# Designing a minibinder for 7,8-dihydroneopterin aldolase

The target is bacterial 7,8-dihydroneopterin aldolase.

Target sequence: MDWLLVKGLTTLSKVGCLPVEQRVPQPIEVDIALQLDLRDAAQTDSIKRALDYRQVCEVVRELLERNSYKLLETAAYDIAQQLLERFPQVQRVRVEVRKPHPPIPVPLQWAGVQVELSRHAAS

Starting binder sequence: MSGYTNREKIQIYLSELDGLMDIYGDAAVELFEEKLEEKGLSLRDMINPEAMEKIIEALEEVVEELR

Co-folded model of the target and the binder:
């Protein structure tokens, strides 16, 4: 199973339940893993057969810059849903969203969530 | 603040700014924006790693002034 990866995509966003988080944009870091068959693009060496990671980055950036979210979970699932809707060749998406500077008085490297969404998840 | 990294200082000072917003509302953030402007920055620079030290200084000045 092949994966297209985007690691450490960073953009400014208003995410969080604290008033400061809704008023002061903070860096939000995103890791994305998209499951799709890469062999067709690799065999032809053709961008027409590939998923362009630049388009993936633009979807994520637009969502996080244009929306404010209270929960990291909501941001992460919105990203995952939009990536599945925008790129029909993707069968599974993993999204990790991180706050590197969460506004709390306890030192930590980051706080975040990781979500996974599949195109035809069983109920 | 001794022993904290710049990333940790930003998180701690943003927590303090949130506390100041309980007292002063949006005026606390407006003062932060003013301190950033005095340093040639804006809120857009929150993503800029090269601006971290000046952002910390601006936050420190807000906390000192509104303490």
């Amino acid at each position: 199973m092949d994966w297209l990866l985007v690691k450490g995509l960073t953009t400014l966003s208003k995410v969080g339940c604290l008033p400061v988080e809704q008023r002061v944009p903070q860096p939000i870091e995103v890791d994305i893993a998209l499951q799709l068959d890469l062999r067709d693009a690799a065999q032809t060496d053709s961008i027409k057969r590939a998923l362009d990671y630049r388009q993936v980055c633009e979807v994520v950036r637009e969502l996080l810059e244009r929306n404010s979210y209270k929960l990291l979970e909501t941001a992460a699932y919105d990203i995952a849903q939009q990536l599945l809707e925008r790129f029909p060749q993707v069968q599974r998406v993993r999204v990790e969203v991180r706050k590197p500077h969460p506004p709390i008085p306890v030192p930590l490297q980051w706080a975040g969530v990781q979500v996974e969404l599949s195109r035809h998840a069983a109920s | 603040m001794s022993g904290y990294t710049n990333r940790e200082k930003i998180q701690i000072y943003l927590s303090e700014l949130d506390g100041l917003m309980d007292i002063y509302g949006d005026a606390a953030v407006e003062l932060f924006e003013e301190k950033l402007e005095e340093k040639g920055l804006s809120l857009r620079d929150m993503i800029n790693p090269e601006a971290m030290e000046k952002i910390i200084e601006a936050l420190e000045e807000v906390v000192e002034e509104l303490r």

The structures and outcomes below are a model's predictions, plausible but untested by experiment.

## Contacts of the first and third helices

As for Glu8 to Lys, Met21 to His and Met46 to Leu, the binder is predicted to end up binding far worse than the starting design. In the first helix, Met21 covers target Pro19, Val20 and Arg23, whereas histidine reaches only Pro19. In the third, Leu46 merely grazes target Val24, which methionine rests against. Lys8 keeps target Pro107, so lost nonpolar contact elsewhere is the likelier cause.

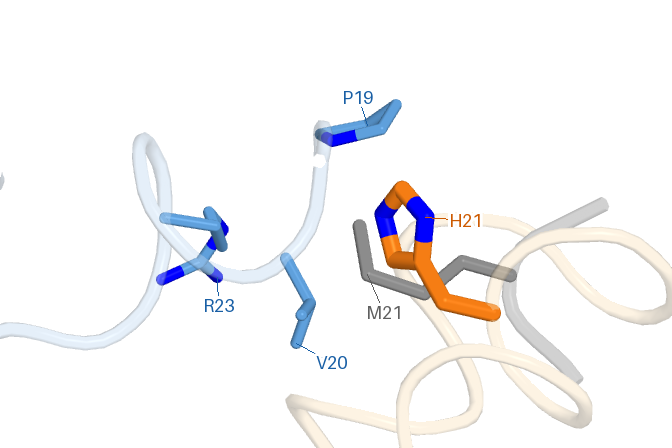
Met21 to His beside target Pro19, Val20 and Arg23, with the old side chain gray, the new one orange and target residues blue. The close-ups each come from a single predicted structure, whose polar contacts are dashed; only those that persist from model to model count as bonds in the text.

Judged against the starting design, the variant with Ser15 to Arg, Leu17 to Ile and Ile47 to Arg has a looser predicted hold. Arg15 loses target Ile104, Ile17 only brushes target Val20, and Arg47 keeps target Leu12 but loses Thr10 and Thr11. Long, charged side chains may fit these largely nonpolar patches poorly.

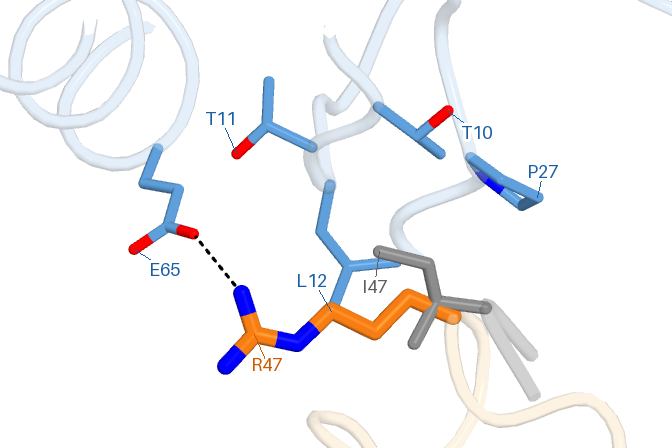
Ile47 to Arg beside target Thr10, Thr11, Leu12 and Pro27.

The variant with Arg7 to Ser, Gln11 to Asn and Arg44 to Ala looks like a better binder in the model and becomes the best design so far. Ser7 and Asn11 both hydrogen-bond to target His101, replacing bonds to the backbone of target Ile104, Val106 and Gln109. Shorter polar side chains may suit this histidine. Position 44 skims target Leu12 either way.

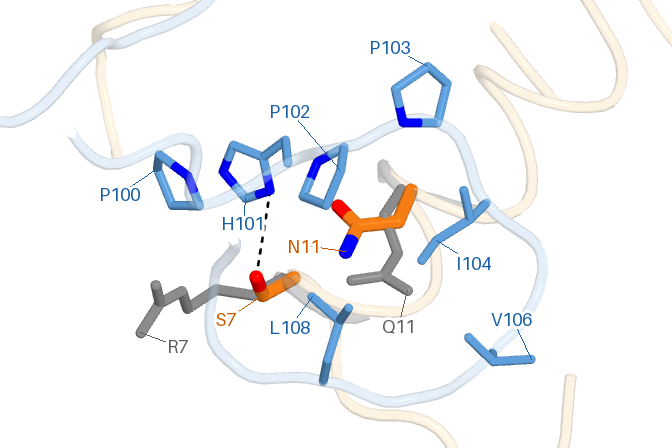
Gln11 to Asn and Arg7 to Ser around target His101 and Pro102.

With Ser15 to Ala, Leu43 to Tyr, Met46 to Phe and Ile47 to Leu, predicted association improves, making this the best design so far. Tyr43 adds target Val24 to Pro25, Phe46 extends from target Val24 to Gln26 and Pro27, and Leu47 trades target Thr10 for Pro27. Ala15 keeps only target Pro103. Aromatic rings pack well against prolines, which may explain the gain, though no mutation is tested alone.

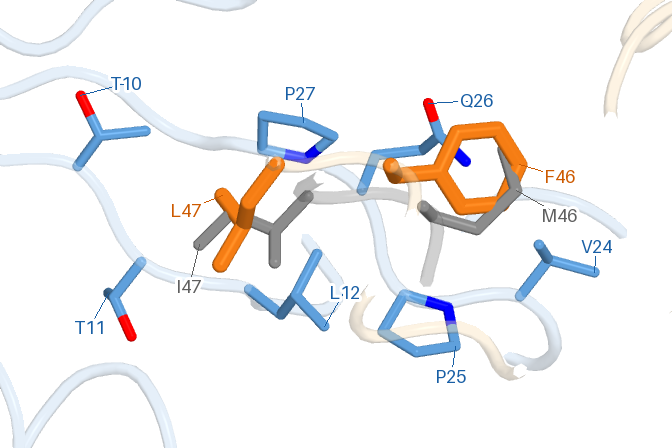
Ile47 to Leu and Met46 to Phe against target Thr10 to Leu12 and Val24 to Pro27.

## The proline-rich loop and neighboring strands

As for Ile12 to Leu, Ala15 to Val and Glu30 to Gln, the binder is expected to bind about as well as before, and the mutations are not kept. Leu12 preserves the binder's contact with target Pro105, Val15 adds target Ile104, and position 30 stays at the fringe of target Arg23. These modest changes appear tolerated.

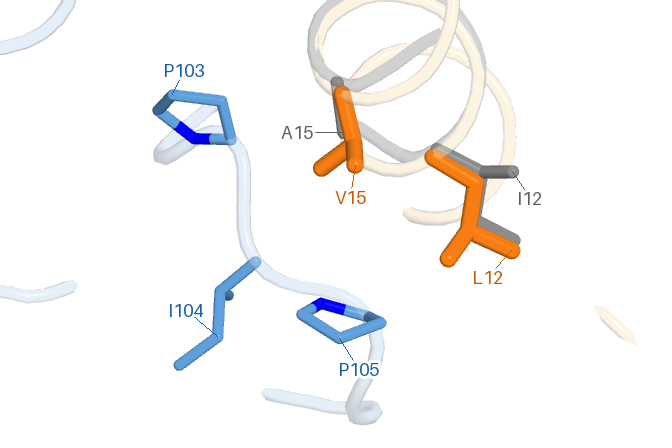
Ala15 to Val and Ile12 to Leu beside target Pro103, Ile104 and Pro105.

Against the best design so far, the variant with Ile10 to Leu, Leu14 to His and Tyr43 to Met has a much looser predicted hold. Leu10 keeps target His101, and His14 even adds a hydrogen bond to its backbone. However, Met43 loses target Pro25, and Phe46 slips off target Gln26. The new bond may not repay the cost of burying a polar ring.

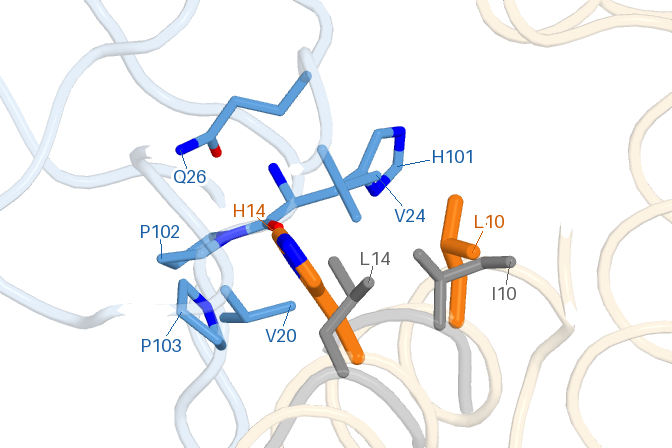
Leu14 to His and Ile10 to Leu near target Val20, Gln26, His101 and Pro103.

The variant with Ile12 to Gly, Leu17 to Ile and Leu47 to Phe looks far weaker in the model. Gly12 and Ile17 all but lose target Pro105 and Val20, respectively, and glycine tends to destabilize helices. These costs may outweigh Phe47's added contact with target Thr10.

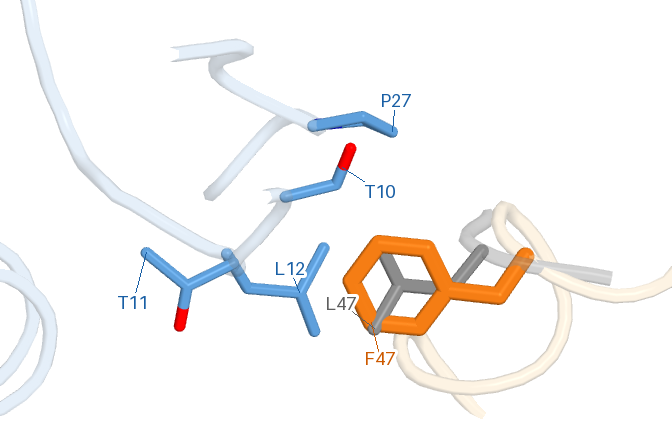
Leu47 to Phe against target Thr10, Thr11, Leu12 and Pro27.

With Asn11 to Leu, Asp18 to Ile, Tyr43 to Phe and Ala44 to Phe, predicted association deteriorates sharply. The model cannot place this binder reliably, so its contacts are unknown. The new nonpolar side chains cannot replace Asn11's hydrogen bond to target His101 or Asp18's to the backbone of target Val20.

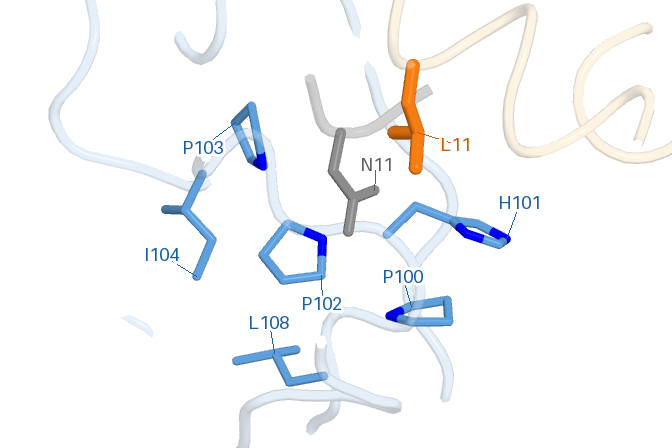
Asn11 to Leu near target His101 and Pro102.

## The surface around target Arg23 and Val24

As for Ile12 to Leu, Phe32 to Leu, Glu33 to Leu and Phe46 to Tyr, the binder is predicted to bind far worse. The substitutions at 12 and 46 keep their contacts, and Leu32 settles closer to target Val24. The evident loss is the salt bridge from Glu33, in the second helix, to target Arg23, although burying Tyr46's hydroxyl could also cost something.

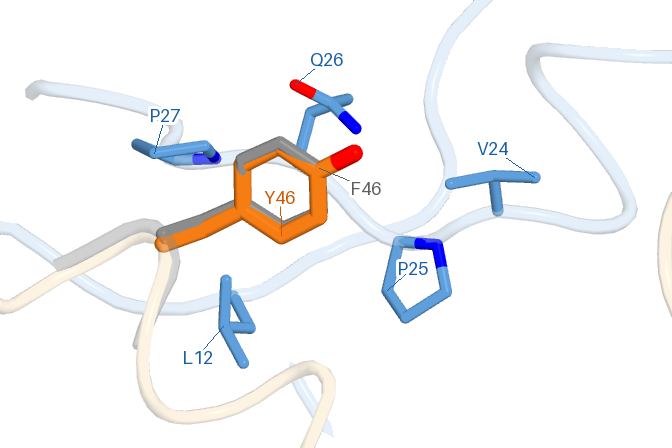
Phe46 to Tyr against target Val24, Gln26 and Pro27.

Judged against the best design so far, the variant with Leu14 to Gln, Ala15 to Met, Glu33 to Asp and Tyr43 to Phe has a far looser computed hold. Gln14 gives up leucine's close fit against target Gln26 and Pro103. Asp33 keeps the charge but loses the bridge to target Arg23, probably because it is shorter. Phe43 retains its contacts, and Met15 adds target Ile104 and Pro105.

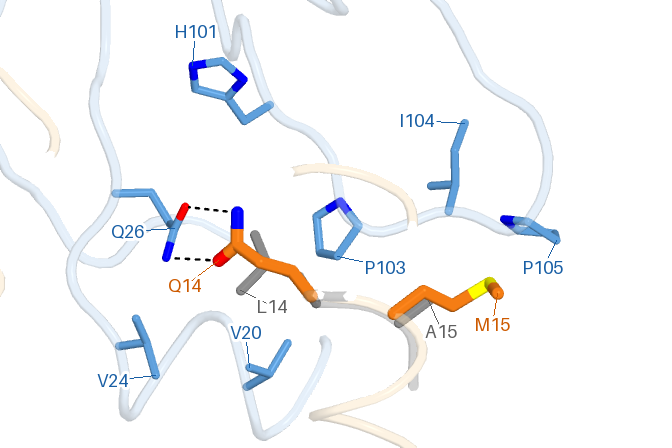
Leu14 to Gln and Ala15 to Met near target Gln26, Pro103, Ile104 and Pro105.

The variant with Ser7 to Arg, Ile12 to Phe, Glu33 to Lys and Ala44 to Arg looks like a worse binder in the prediction. Arg7 exchanges the hydrogen bond to target His101 for one to the Gln109 backbone. Phe12 keeps target Pro105, and Arg44 rests on target Leu12. Lys33 cannot pair with target Arg23, but binder Glu30 takes over, perhaps softening the loss.

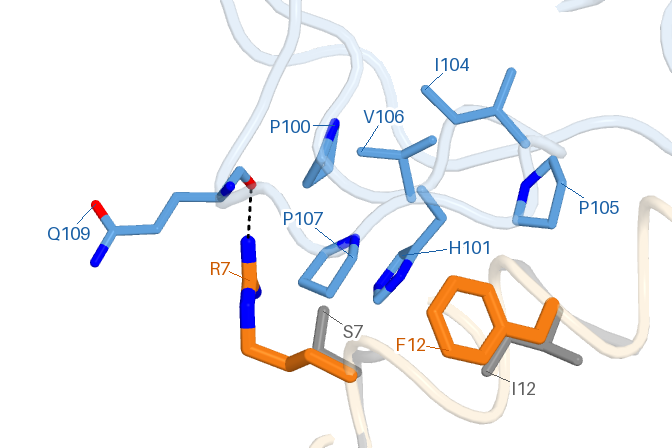
Ser7 to Arg and Ile12 to Phe near target His101, Pro105 and Gln109.

With Ile10 to Val, Met21 to Phe and Phe32 to Asp, modelled association falls steeply, and no dependable binding position emerges. Valine has less reach toward target His101, a rigid ring may not follow methionine's path across target Pro19 and Val20, and Asp32 could disturb the binder's own packing.

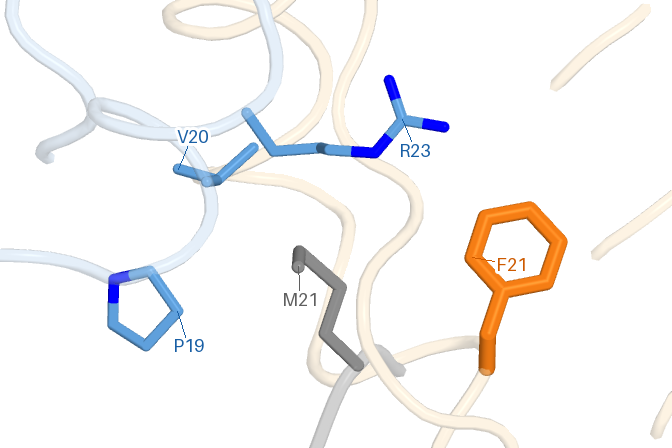
Met21 to Phe, laid onto the earlier design's pose, beside target Pro19, Val20 and Arg23.

As for Asp18 to Phe, Glu33 to Gly and Phe46 to Trp, the binder is expected to bind far worse, and its placement is uncertain. The groups that bond to target Val20 and Arg23 disappear together, while tryptophan may be too large for the space beside target Pro27.

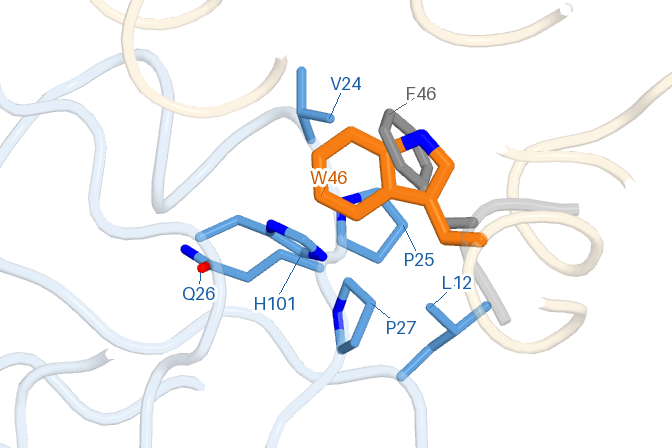
Phe46 to Trp near target Val24, Gln26 and Pro27.

## Target His101 and the edges of the interface

Compared with the best design so far, the variant with Ser7 to Arg, Glu30 to Asp, Glu33 to Lys and Met52 to Tyr has a much looser predicted hold. Ser7's bond to target His101 and Glu33's bridge to target Arg23 are lost, but Tyr52, in the fourth helix, and Asp30 supply replacements. The contacts do not explain so large a drop.

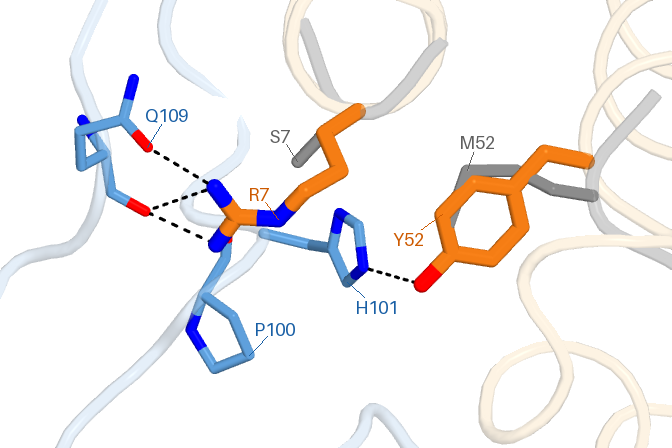
Ser7 to Arg and Met52 to Tyr near target His101 and Gln109.

The variant with Asn11 to Ala, Met21 to Thr, Asp26 to Arg and Glu33 to Arg looks far worse in the model. Ala11 loses the hydrogen bond to target His101, and Thr21 scarcely reaches target Pro19. Both binder salt bridges to target Arg23 vanish, and Arg26 puts a positive charge beside it, probably causing repulsion.

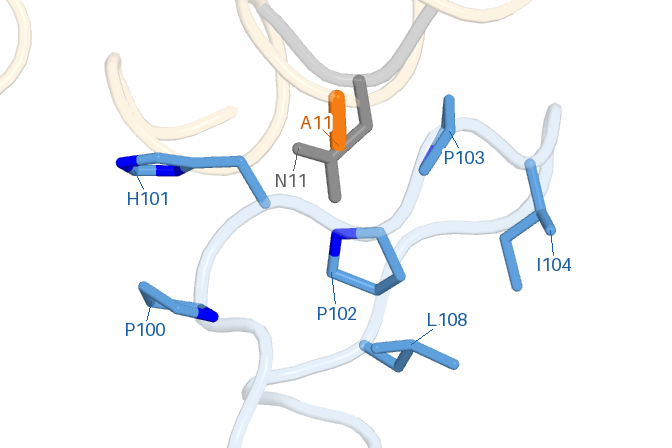
Asn11 to Ala beside target His101 and Pro102.

With Ala15 to Glu, Leu17 to Phe and Glu30 to Tyr, predicted association weakens greatly. Glu15 spreads across target Pro103, Ile104 and Pro105, a nonpolar patch that offers its charge little. Phe17 keeps target Val20, and Tyr30 stays peripheral. Yet Glu33's salt bridge and Val29's contact with target Val24 are lost, suggesting that the second helix shifts.

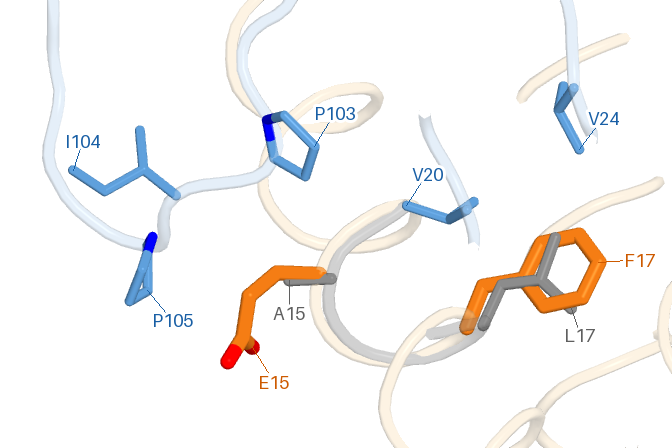
Ala15 to Glu and Leu17 to Phe near target Val20, Pro103, Ile104 and Pro105.

As for Glu8 to Phe, Leu17 to Trp, Tyr43 to Glu and Ala44 to Phe, the binder is predicted to bind far worse, with no trustworthy arrangement on the target. Glu43 removes the ring that covers target Val24 and Pro25, and the three new aromatics may crowd target Pro107, Val20 and Leu12.

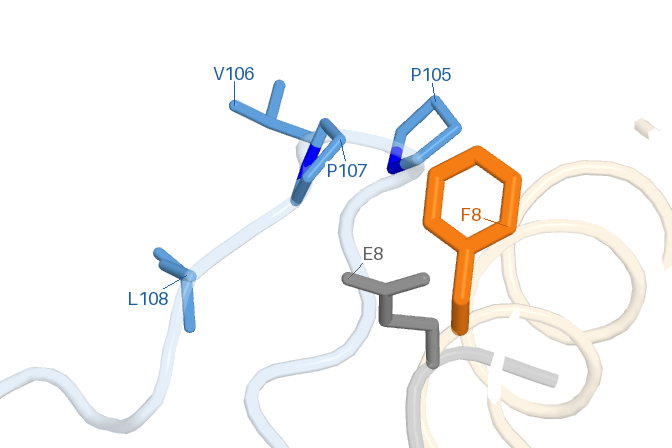
Glu8 to Phe, laid onto the earlier design's pose, near target Pro107.

## What the target asks of a binder

The best design overall is the fourth variant, which carries Ser7, Asn11, Ala15, Tyr43, Ala44, Phe46 and Leu47. It is predicted to bind far better than the starting design, with a confidently modelled interface.

Final binder sequence: MSGYTNSEKINIYLAELDGLMDIYGDAAVELFEEKLEEKGLSYADFLNPEAMEKIIEALEEVVEELR

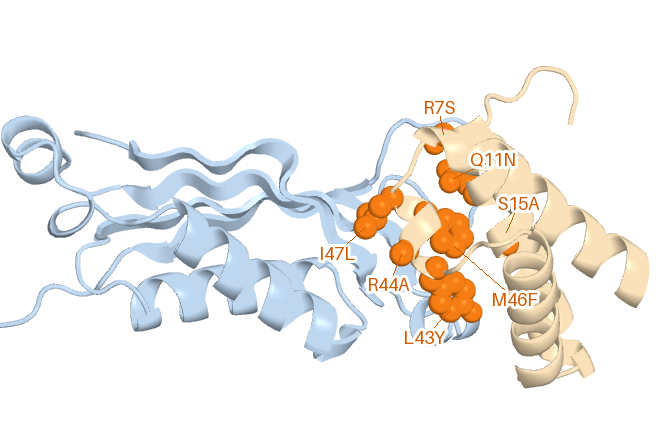
The final complex, with the target pale blue, the binder pale orange and side chains that differ from the start as orange spheres.

Because mutations come in groups, preferences at single positions are inferences. At target His101, the predictions favor short hydrogen-bonding side chains, Ser7 and Asn11, supported by Ile10. Along the adjoining prolines, they favor nonpolar Leu14, alanine or valine at 15, and isoleucine or leucine at 12.

Around target Val20, they favor Leu17, flexible Met21 and Asp18 with its bond to the backbone. Target Arg23 appears to want acidic partners, Asp26 and Glu33. The surface from target Val24 to Pro27 suits aromatic Tyr43 and Phe46, with Leu47 reaching across to target Thr11 and Leu12.

The predictions disfavor removing the acids near target Arg23, placing polar side chains at 14 or charged ones at 15, and replacing Leu17 or Met21. Extra contacts alone are a poor guide, since several variants gain them and are still predicted to bind worse.